Substitutions in a minibinder against a Kiloniella Hsp90 ATPase activator homologue

The target is the Activator of Hsp90 ATPase homologue 1/2-like C-terminal domain-containing protein from Kiloniella.

Target sequence: MEQAEFTLVIERVFDAPREQVWKAWTDRDIRMQWLSPKDFSVRQDDGRICAGHEYKACMISSAGKESRYAGEYREVKEPEKLVFTHTWQNDTCGVPYIETLCTVLLEETVDGKTKMIFTQAGLRSADARRSHNGGWSECFDKLQAVV

Starting binder: MKKEKDDENYKDNEESRKEALEDMEEALEELKEYLEEVKENLKKYTVEDIKKAYSTFVNDYLGGGFFSGEKVDELEKEVKELIKEVKELQKKLQ

Predicted structure:
């Protein structure tokens, strides 16, 4: 790796079966309820989840400002693994955001809950890792509420 | 230790967002100071200089688009306006 790379890792245990957490990631109607931070809502184009499929999504703040992102699903192994690229698409006056790679791993626990390990690789700094930790963590707080 | 771990995880998540917001606000003020320097010295700076500073702020501190607010919106508008001014000055100097 020629540049410094920082990886965000978030672990959560959800009080729900693995199949339900998987559905919350892969069902468009459910995903639209939680895949944004506290002060945002989200919409996504068609919601198909399959390897090689590109996606576009838009978070909308309470003030109506749009924050767009896009990527490609790289691996879809139901009910345990989802891999996708993630690049912010907001207007940066012609300077592109850095592409990252996100991995969702779901494991069944012995008591019937779900352990999720979320990673985001390719972040450029510890500051970027911290800011994304905050945003994703708020999403995952909302994910707990819909499963 | 599950409860203590859950409390630490919740506190770390809330603390992490708060710390990221504080870092973003500090970076925002530093970028504002830089943009004022650009305004005072338009001939010294290129569009690429301005874009690089803004891209670093966006990629390192905004969490891409996880943060939004009036201060960020105002900064974004100011960056766009300065890029236009520098482009027009460069065109004029041709």
């Amino acid at each position: 790796m020629e540049q410094a790379e920082f990886t965000l890792v978030i672990e959560r245990v959800f009080d729900a079966p693995r199949e339900q957490v998987w559905k919350a990631w892969t069902d468009r109607d459910i995903r639209m309820q939680w895949l944004s931070p506290k002060d945002f809502s989200v919409r996504q184009d068609d919601g198909r989840i399959c390897a090689g499929h590109e996606y576009k999504a838009c978070m909308i703040s309470s003030a109506g400002k749009e924050s767009r992102y896009a990527g490609e699903y790289r691996e879809v192994k139901e009910p345990e693994k989802l891999v996708f690229t993630h690049t912010w698409q907001n207007d940066t006056c012609g300077v592109p955001y850095i592409e990252t790679l996100c991995t969702v791993l779901l494991e069944e626990t012995v008591d019937g809950k779900t352990k999720m390990i979320f990673t985001q690789a390719g972040l450029r700094s510890a500051d970027a890792r911290r800011s994304h930790n905050g945003g994703w963590s708020e999403c995952f707080d909302k994910l707990q509420a819909v499963v | 230790m599950k409860k203590e771990k859950d409390d630490e995880n919740y506190k770390d998540n809330e603390e992490s967002r708060k710390e990221a917001l504080e870092d973003m606000e500090e970076a925002l003020e530093e970028l504002k100071e830089y943009l004022e320097e650009v305004k005072e010295n338009l001939k010294k700076y290129t569009v690429e200089d301005i874009k690089k500073a803004y891209s670093t702020f966006v990629n390192d501190y905004l969490g891409g688009g996880f943060f939004s607010g009036e201060k960020v919106d105002e900064l974004e508008k100011e960056v766009k306006e300065l890029i236009k001014e520098v482009k027009e000055l460069q065109k004029k100097l041709q």

All structures and effects described here are computational predictions, without experimental confirmation.

1. In D12W/V58K, binder loop residue D12 has no stable contact beforehand, and V58 in helix 2 rests on target Y97. The mutant is predicted to engage the target more tightly than the starting design and becomes the incumbent. The pose shifts: W12 lies against target G134, S137 and E138, hydrogen bonding to the last, and K58 meets target N90. The indole plausibly covers unused helix surface, although neither substitution is isolated.

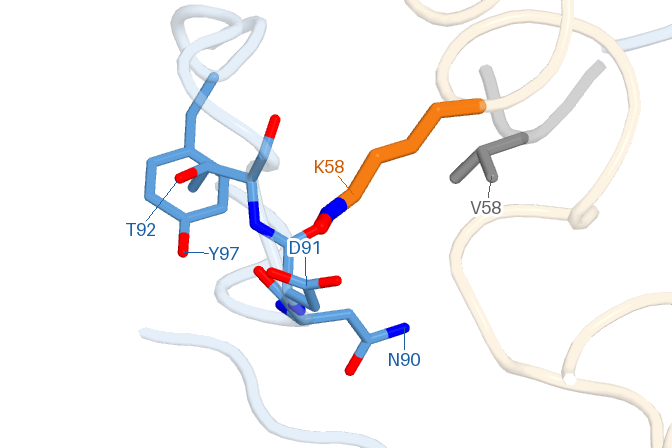
V58K near target N90, D91, T92 and Y97, with the old side chain gray, the new one orange and target residues blue. Throughout, dashed lines are the polar contacts of just the one model drawn; the text counts only contacts that most of the models share.

2. Y54F/D60L alters helix 2, where Y54 touches target C93 and D60 shares a backbone hydrogen bond with target A128. In the model, the pair strongly destabilizes the complex. F54 keeps its contact, but L60 lies against target D127 without the backbone bond. Salt bridges from binder E14 and R17 to target K38 and D39 also disappear, suggesting that the disturbance reaches helix 1.

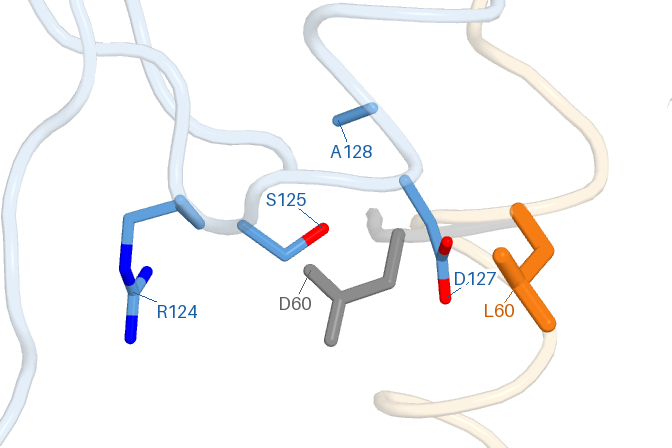
D60L with target R124, S125, D127 and A128.

3. Y61F/F66S changes two helix 2 aromatics: Y61 grazes target D127, and F66 sits among target P37, W88, H132, G135 and W136. With both substitutions in place, the binder is predicted to fall far short of the incumbent. No reliable pose emerges. Serine probably leaves the largely hydrophobic pocket empty, although Y61F may contribute.

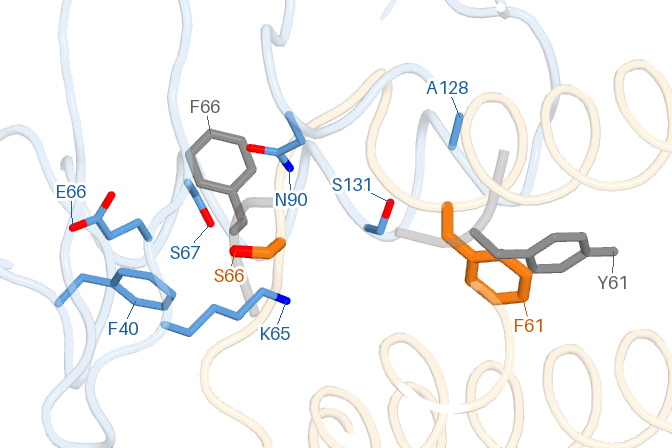
F66S and Y61F laid onto the earlier pose, near target F40, K65, S67, N90, A128 and S131.

4. N9Y/D60F replaces loop residue N9, which has no lasting contact, and D60, whose backbone bonds to target A128. The mutant is expected to bind about as tightly as the incumbent, which is retained. Y9 finds no partner, and F60 leans on target D127. The backbone bond therefore seems dispensable here.

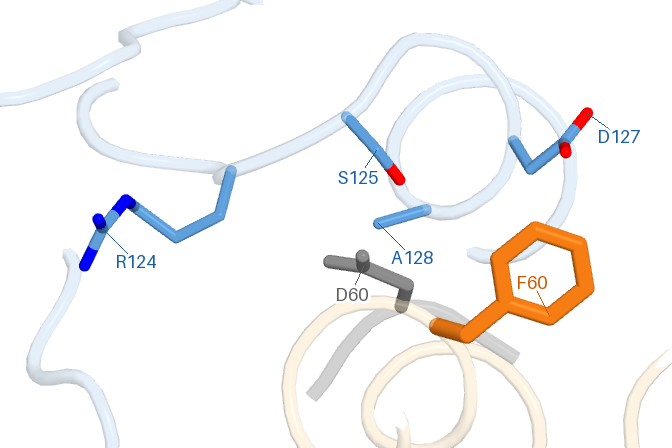
D60F beside target R124, S125, D127 and A128.

5. In G65Y/F67K, the backbone of G65 in helix 2 initially bonds to target S67, while loop residue F67 bonds to target K65 through its backbone and covers target S131 and G134. The computed outcome is a greatly destabilized complex. The binder cannot be placed with confidence. Tyrosine may not fit where glycine approaches the target strand, and lysine sacrifices an aromatic face.

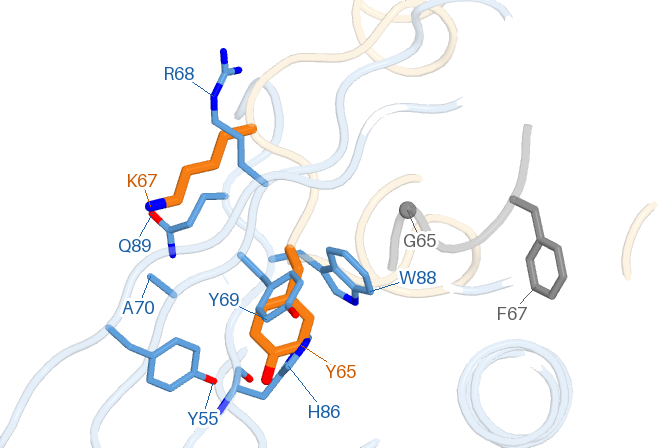
F67K and G65Y laid onto the earlier pose, near target Y55, R68, Y69, H86 and W88.

6. K51Q/D60E alters helix 2 at K51, which brushes target V95, and again at D60, bonded to target A128. The binder appears in the model to match the incumbent, which stays. Q51 touches target V95 and hydrogen bonds to the backbone of target C93, while E60 approaches the like-charged target D127. Gain and repulsion may cancel.

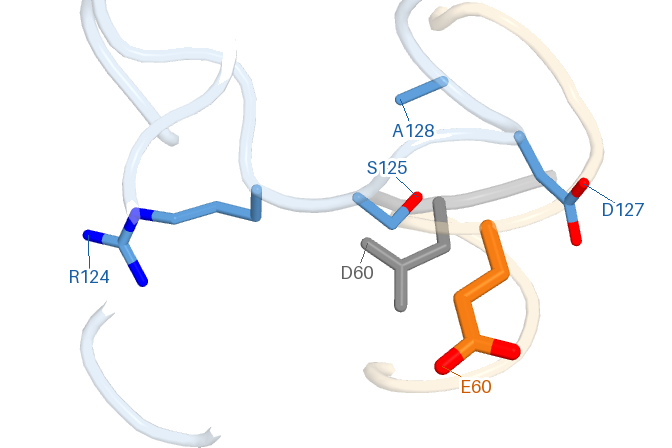
D60E with target R124, S125, D127 and A128.

7. Y10A/D60S shortens loop residue Y10, which lies on target R130, and D60, the backbone partner of target A128. The mutant is predicted to engage the target about as tightly as the incumbent and is not kept. A10 only grazes target N133, and S60 hydrogen bonds to target S125. Neither original side chain seems essential.

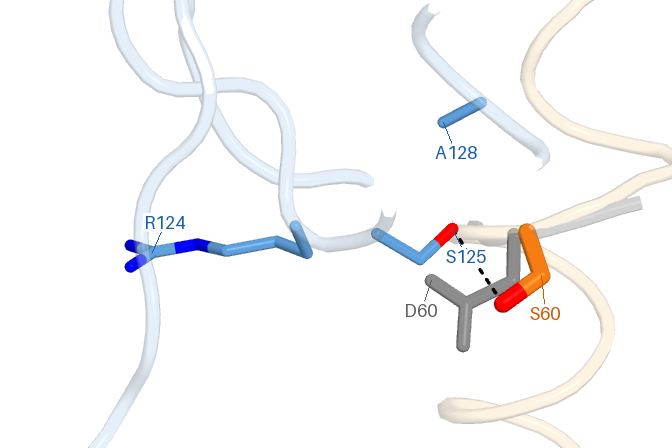
D60S beside target R124, S125 and A128.

8. R17H/F66V replaces R17 in helix 1, salt-bridged to target D39 and E138, and F66, seated in the pocket lined by target W88 and W136. The pair destabilizes the modelled complex. In a shifted pose, H17 scarcely reaches target E138 and V66 touches only target G134. Histidine is shorter than arginine and mostly neutral, and valine is probably too small for the pocket.

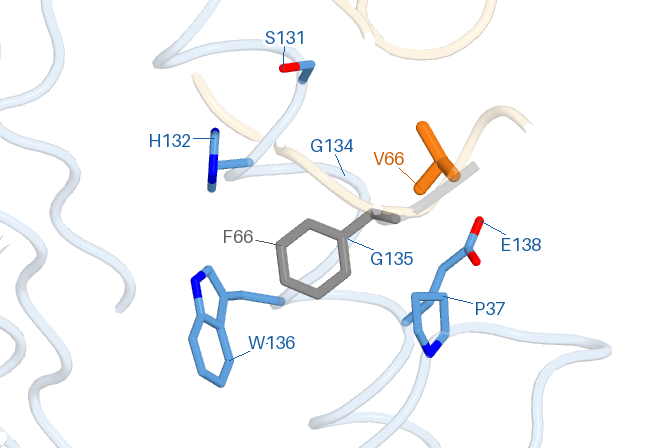
F66V with target P37, S131, H132, G134, G135, W136 and E138.

9. D60L/G63A changes D60, bonded to target A128, and G63 in helix 2, which lightly touches target W88, S131 and H132. The binder is predicted to underperform the incumbent. L60 retains the backbone bond and A63 presses on target S131 and H132, but the pose moves and binder W12 and F67 lose contacts. The added methyl may displace this segment, although D60L is not excluded.

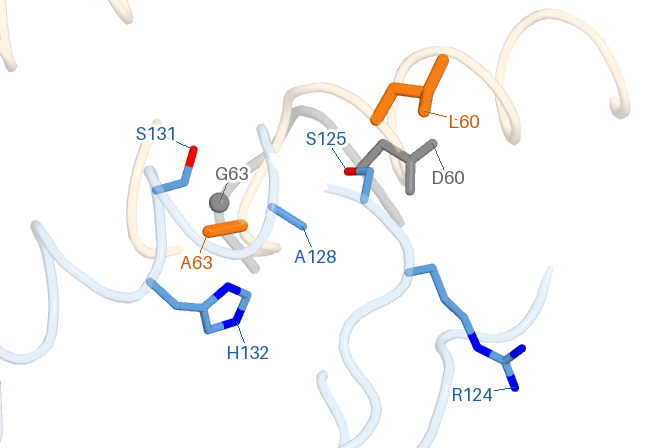
D60L and G63A with target R124, S125, A128, S131 and H132.

10. A20L/L62P alters A20 in helix 1 and L62 in helix 2, neither of which holds a steady contact. The mutant is expected to bind more tightly than the incumbent and replaces it. The pose adjusts, with L20 against target R130 and S131, and P62 against target W88 and H132. Both add nonpolar contact, and proline may also stiffen the backbone ahead of the binder's glycine run.

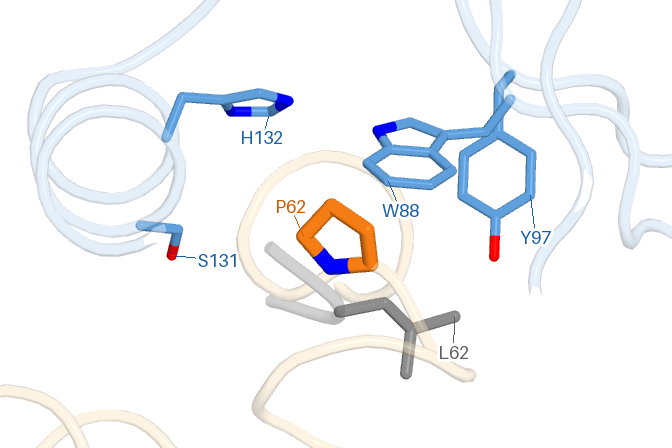
L62P with target W88, Y97, S131 and H132.

11. In Y61W/F67K, Y61 initially touches and hydrogen bonds to target D127, and F67 rests on target S131. The computed outcome is a less stable complex. W61 keeps the contact but loses the bond, and K67 forms a salt bridge with target E138. An exposed ion pair may be poor compensation for the lost ring and hydrogen bond.

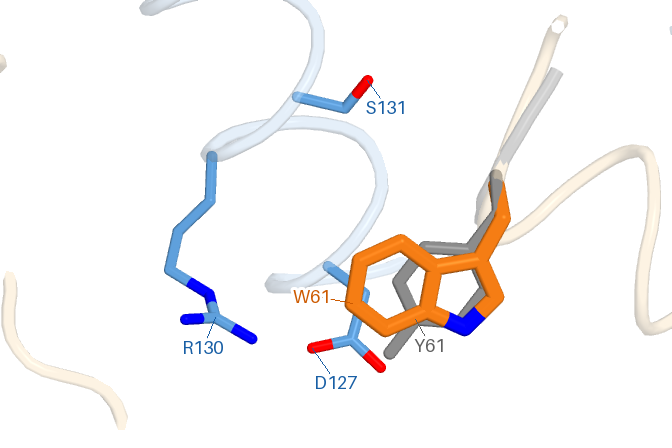
Y61W near target D127, R130 and S131.

12. S55Q/K80E changes S55 in helix 2, which skims target V95, and K80 in helix 3, which lies on target T92 and C93. The binder appears in the model to underperform the incumbent. Q55 meets target V95 more fully and E80 keeps both contacts, but binder K58 loses a salt bridge to target D91. Added negative charge near this acidic loop may be unfavorable.

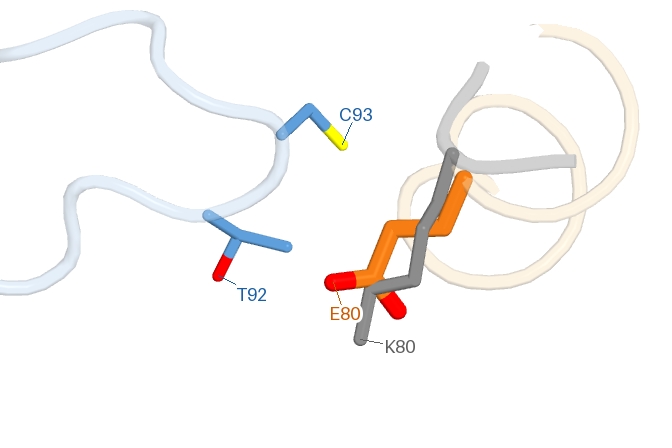
K80E with target T92 and C93.

13. Y61W/G63F enlarges Y61, hydrogen bonded to target D127, and G63, now in glancing contact with target S67, N90 and Y97. The mutant is predicted to bind about as tightly as the incumbent, which is retained. W61 lies on target D127 and S131, and F63 reaches target M59, W88 and G135. Position 63 can apparently accept bulk in this background, perhaps offsetting the lost hydrogen bond.

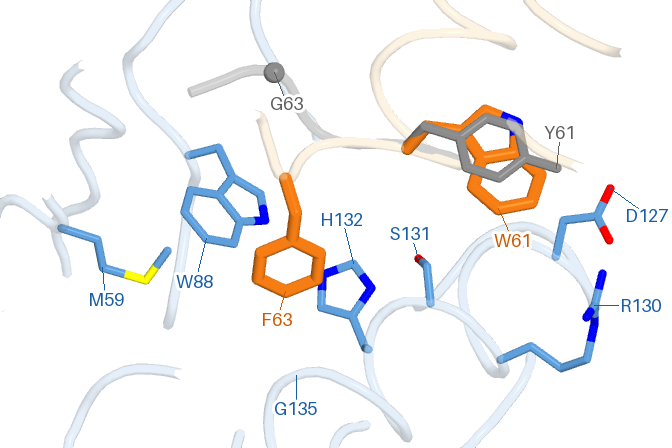
G63F and Y61W, with the old binder laid onto the new pose, near target M59, W88, D127, S131 and G135.

14. L20E/G65N replaces L20, which covers target R130 and S131, and G65, which skirts target F40, M59 and S67. The pair destabilizes the modelled complex. E20 keeps its contacts and adds a salt bridge to target R130, while N65 only brushes target F40. Desolvating these polar groups may cost more than the new bonds repay.

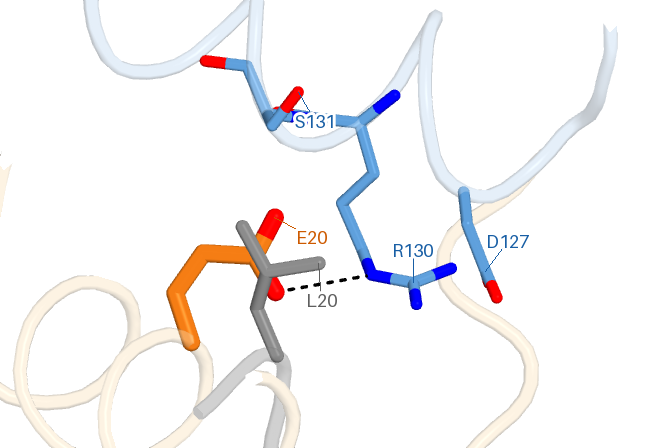
L20E with target D127, R130 and S131.

15. Y10E/K80P alters Y10, now against target R130 and N133, and K80, against target T92 and C93. The binder is predicted to outbind the incumbent and takes its place. In a shifted pose, the E10 backbone bonds to target N133 and P80 touches target C93. Binder E14 regains target K38, and binder Y54 and S55 gain contact with target T92 and V95, respectively. The benefit may come from this reseating, since the new side chains explain little.

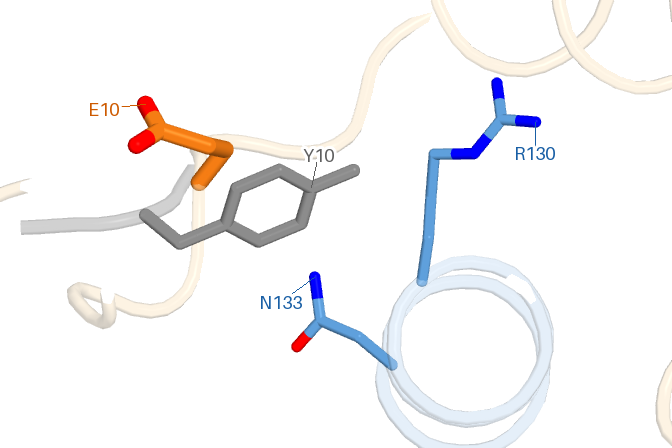
Y10E beside target R130 and N133.

16. In W12D/P62G, W12 starts against target G134 and E138, and P62 against target A128 and H132, with a backbone bond to target W88. The mutant is expected to bind far less tightly than the incumbent. D12 has no stable partner, and G62 only grazes target W88 and Y97. Losing both rings likely removes buried surface and loosens the backbone.

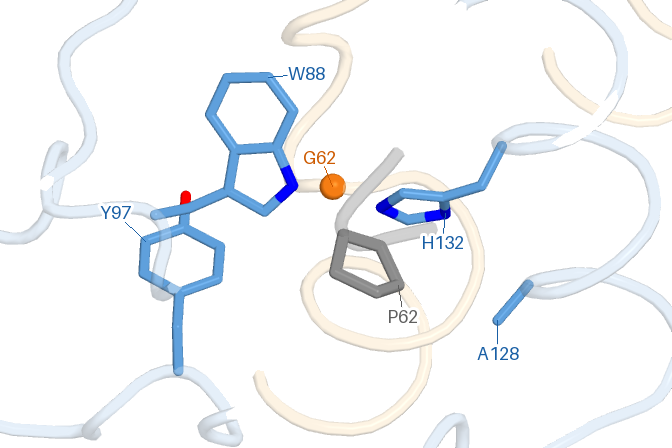
P62G with target W88, Y97, A128 and H132.

17. G65S/F66L changes G65, backbone-bonded to target S67, and F66, enclosed by target P37, M59, W88, H132, G135 and W136. The computed outcome is a strongly destabilized complex. The pose shifts, leaving S65 on target W88 and L66 touching only target S131. Hydrophobicity alone seems insufficient at position 66, although serine may also disrupt the backbone fit.

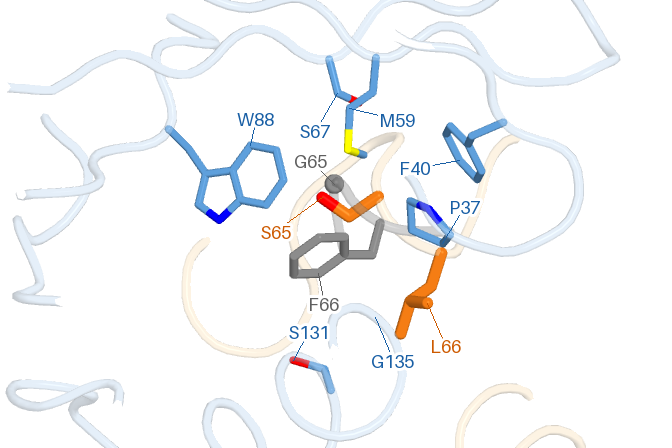
F66L and G65S with target P37, F40, M59, S67, W88, S131 and G135.

18. R17G/D23N alters two helix 1 residues, salt-bridged to target E138 and R130, respectively. The binder is predicted to fall far below the incumbent. G17 makes no lasting contact, N23 hydrogen bonds to target D127, and the shifted pose separates binder W12 from target E138. Both ion pairs probably help position the helix, which glycine may also weaken.

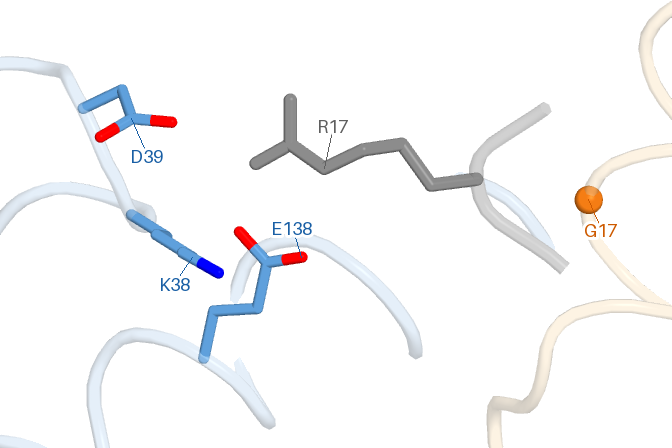
R17G near target K38, D39 and E138.

The best design is mutant 15, which carries Y10E/D12W/A20L/V58K/L62P/K80P and is predicted to bind far better than the starting design.

Final binder: MKKEKDDENEKWNEESRKELLEDMEEALEELKEYLEEVKENLKKYTVEDIKKAYSTFKNDYPGGGFFSGEKVDELEKEVPELIKEVKELQKKLQ

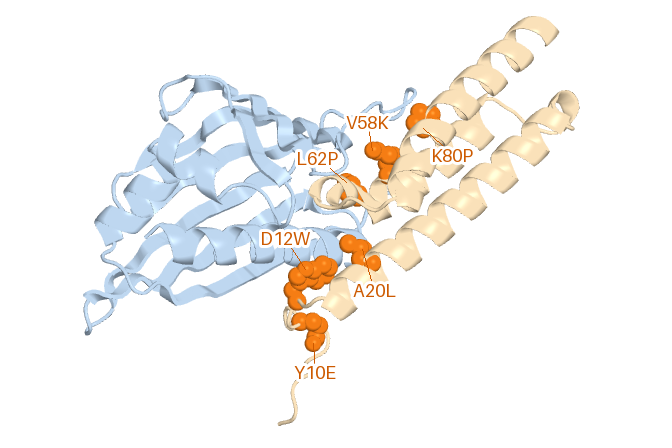
The final complex, with the target pale blue, the binder pale orange and side chains that differ from the start as orange spheres.

Because substitutions come in pairs, preferences at single positions are inferences. The predictions favor phenylalanine at binder position 66, filling the pocket around target W88 and W136, flanked by glycine at 65 and an aromatic ring at 67. They also favor proline at 62 against target H132, with tryptophan at 12 and leucine at 20 along the target's S131–E138 helix face. Complementary charges surround this core: binder E14, R17 and D23 pair with target K38, E138 and R130, and binder D73 and E76 with target K65. Binder Y54, P80 and I83 cover target C93.

Binder position 60 tolerates varied side chains, although both leucine mutants fare worse. The predictions argue against shrinking F66, adding a side chain at 65, removing the helix 1 ion pairs, or trading nonpolar contact at 20 or 67 for a new salt bridge.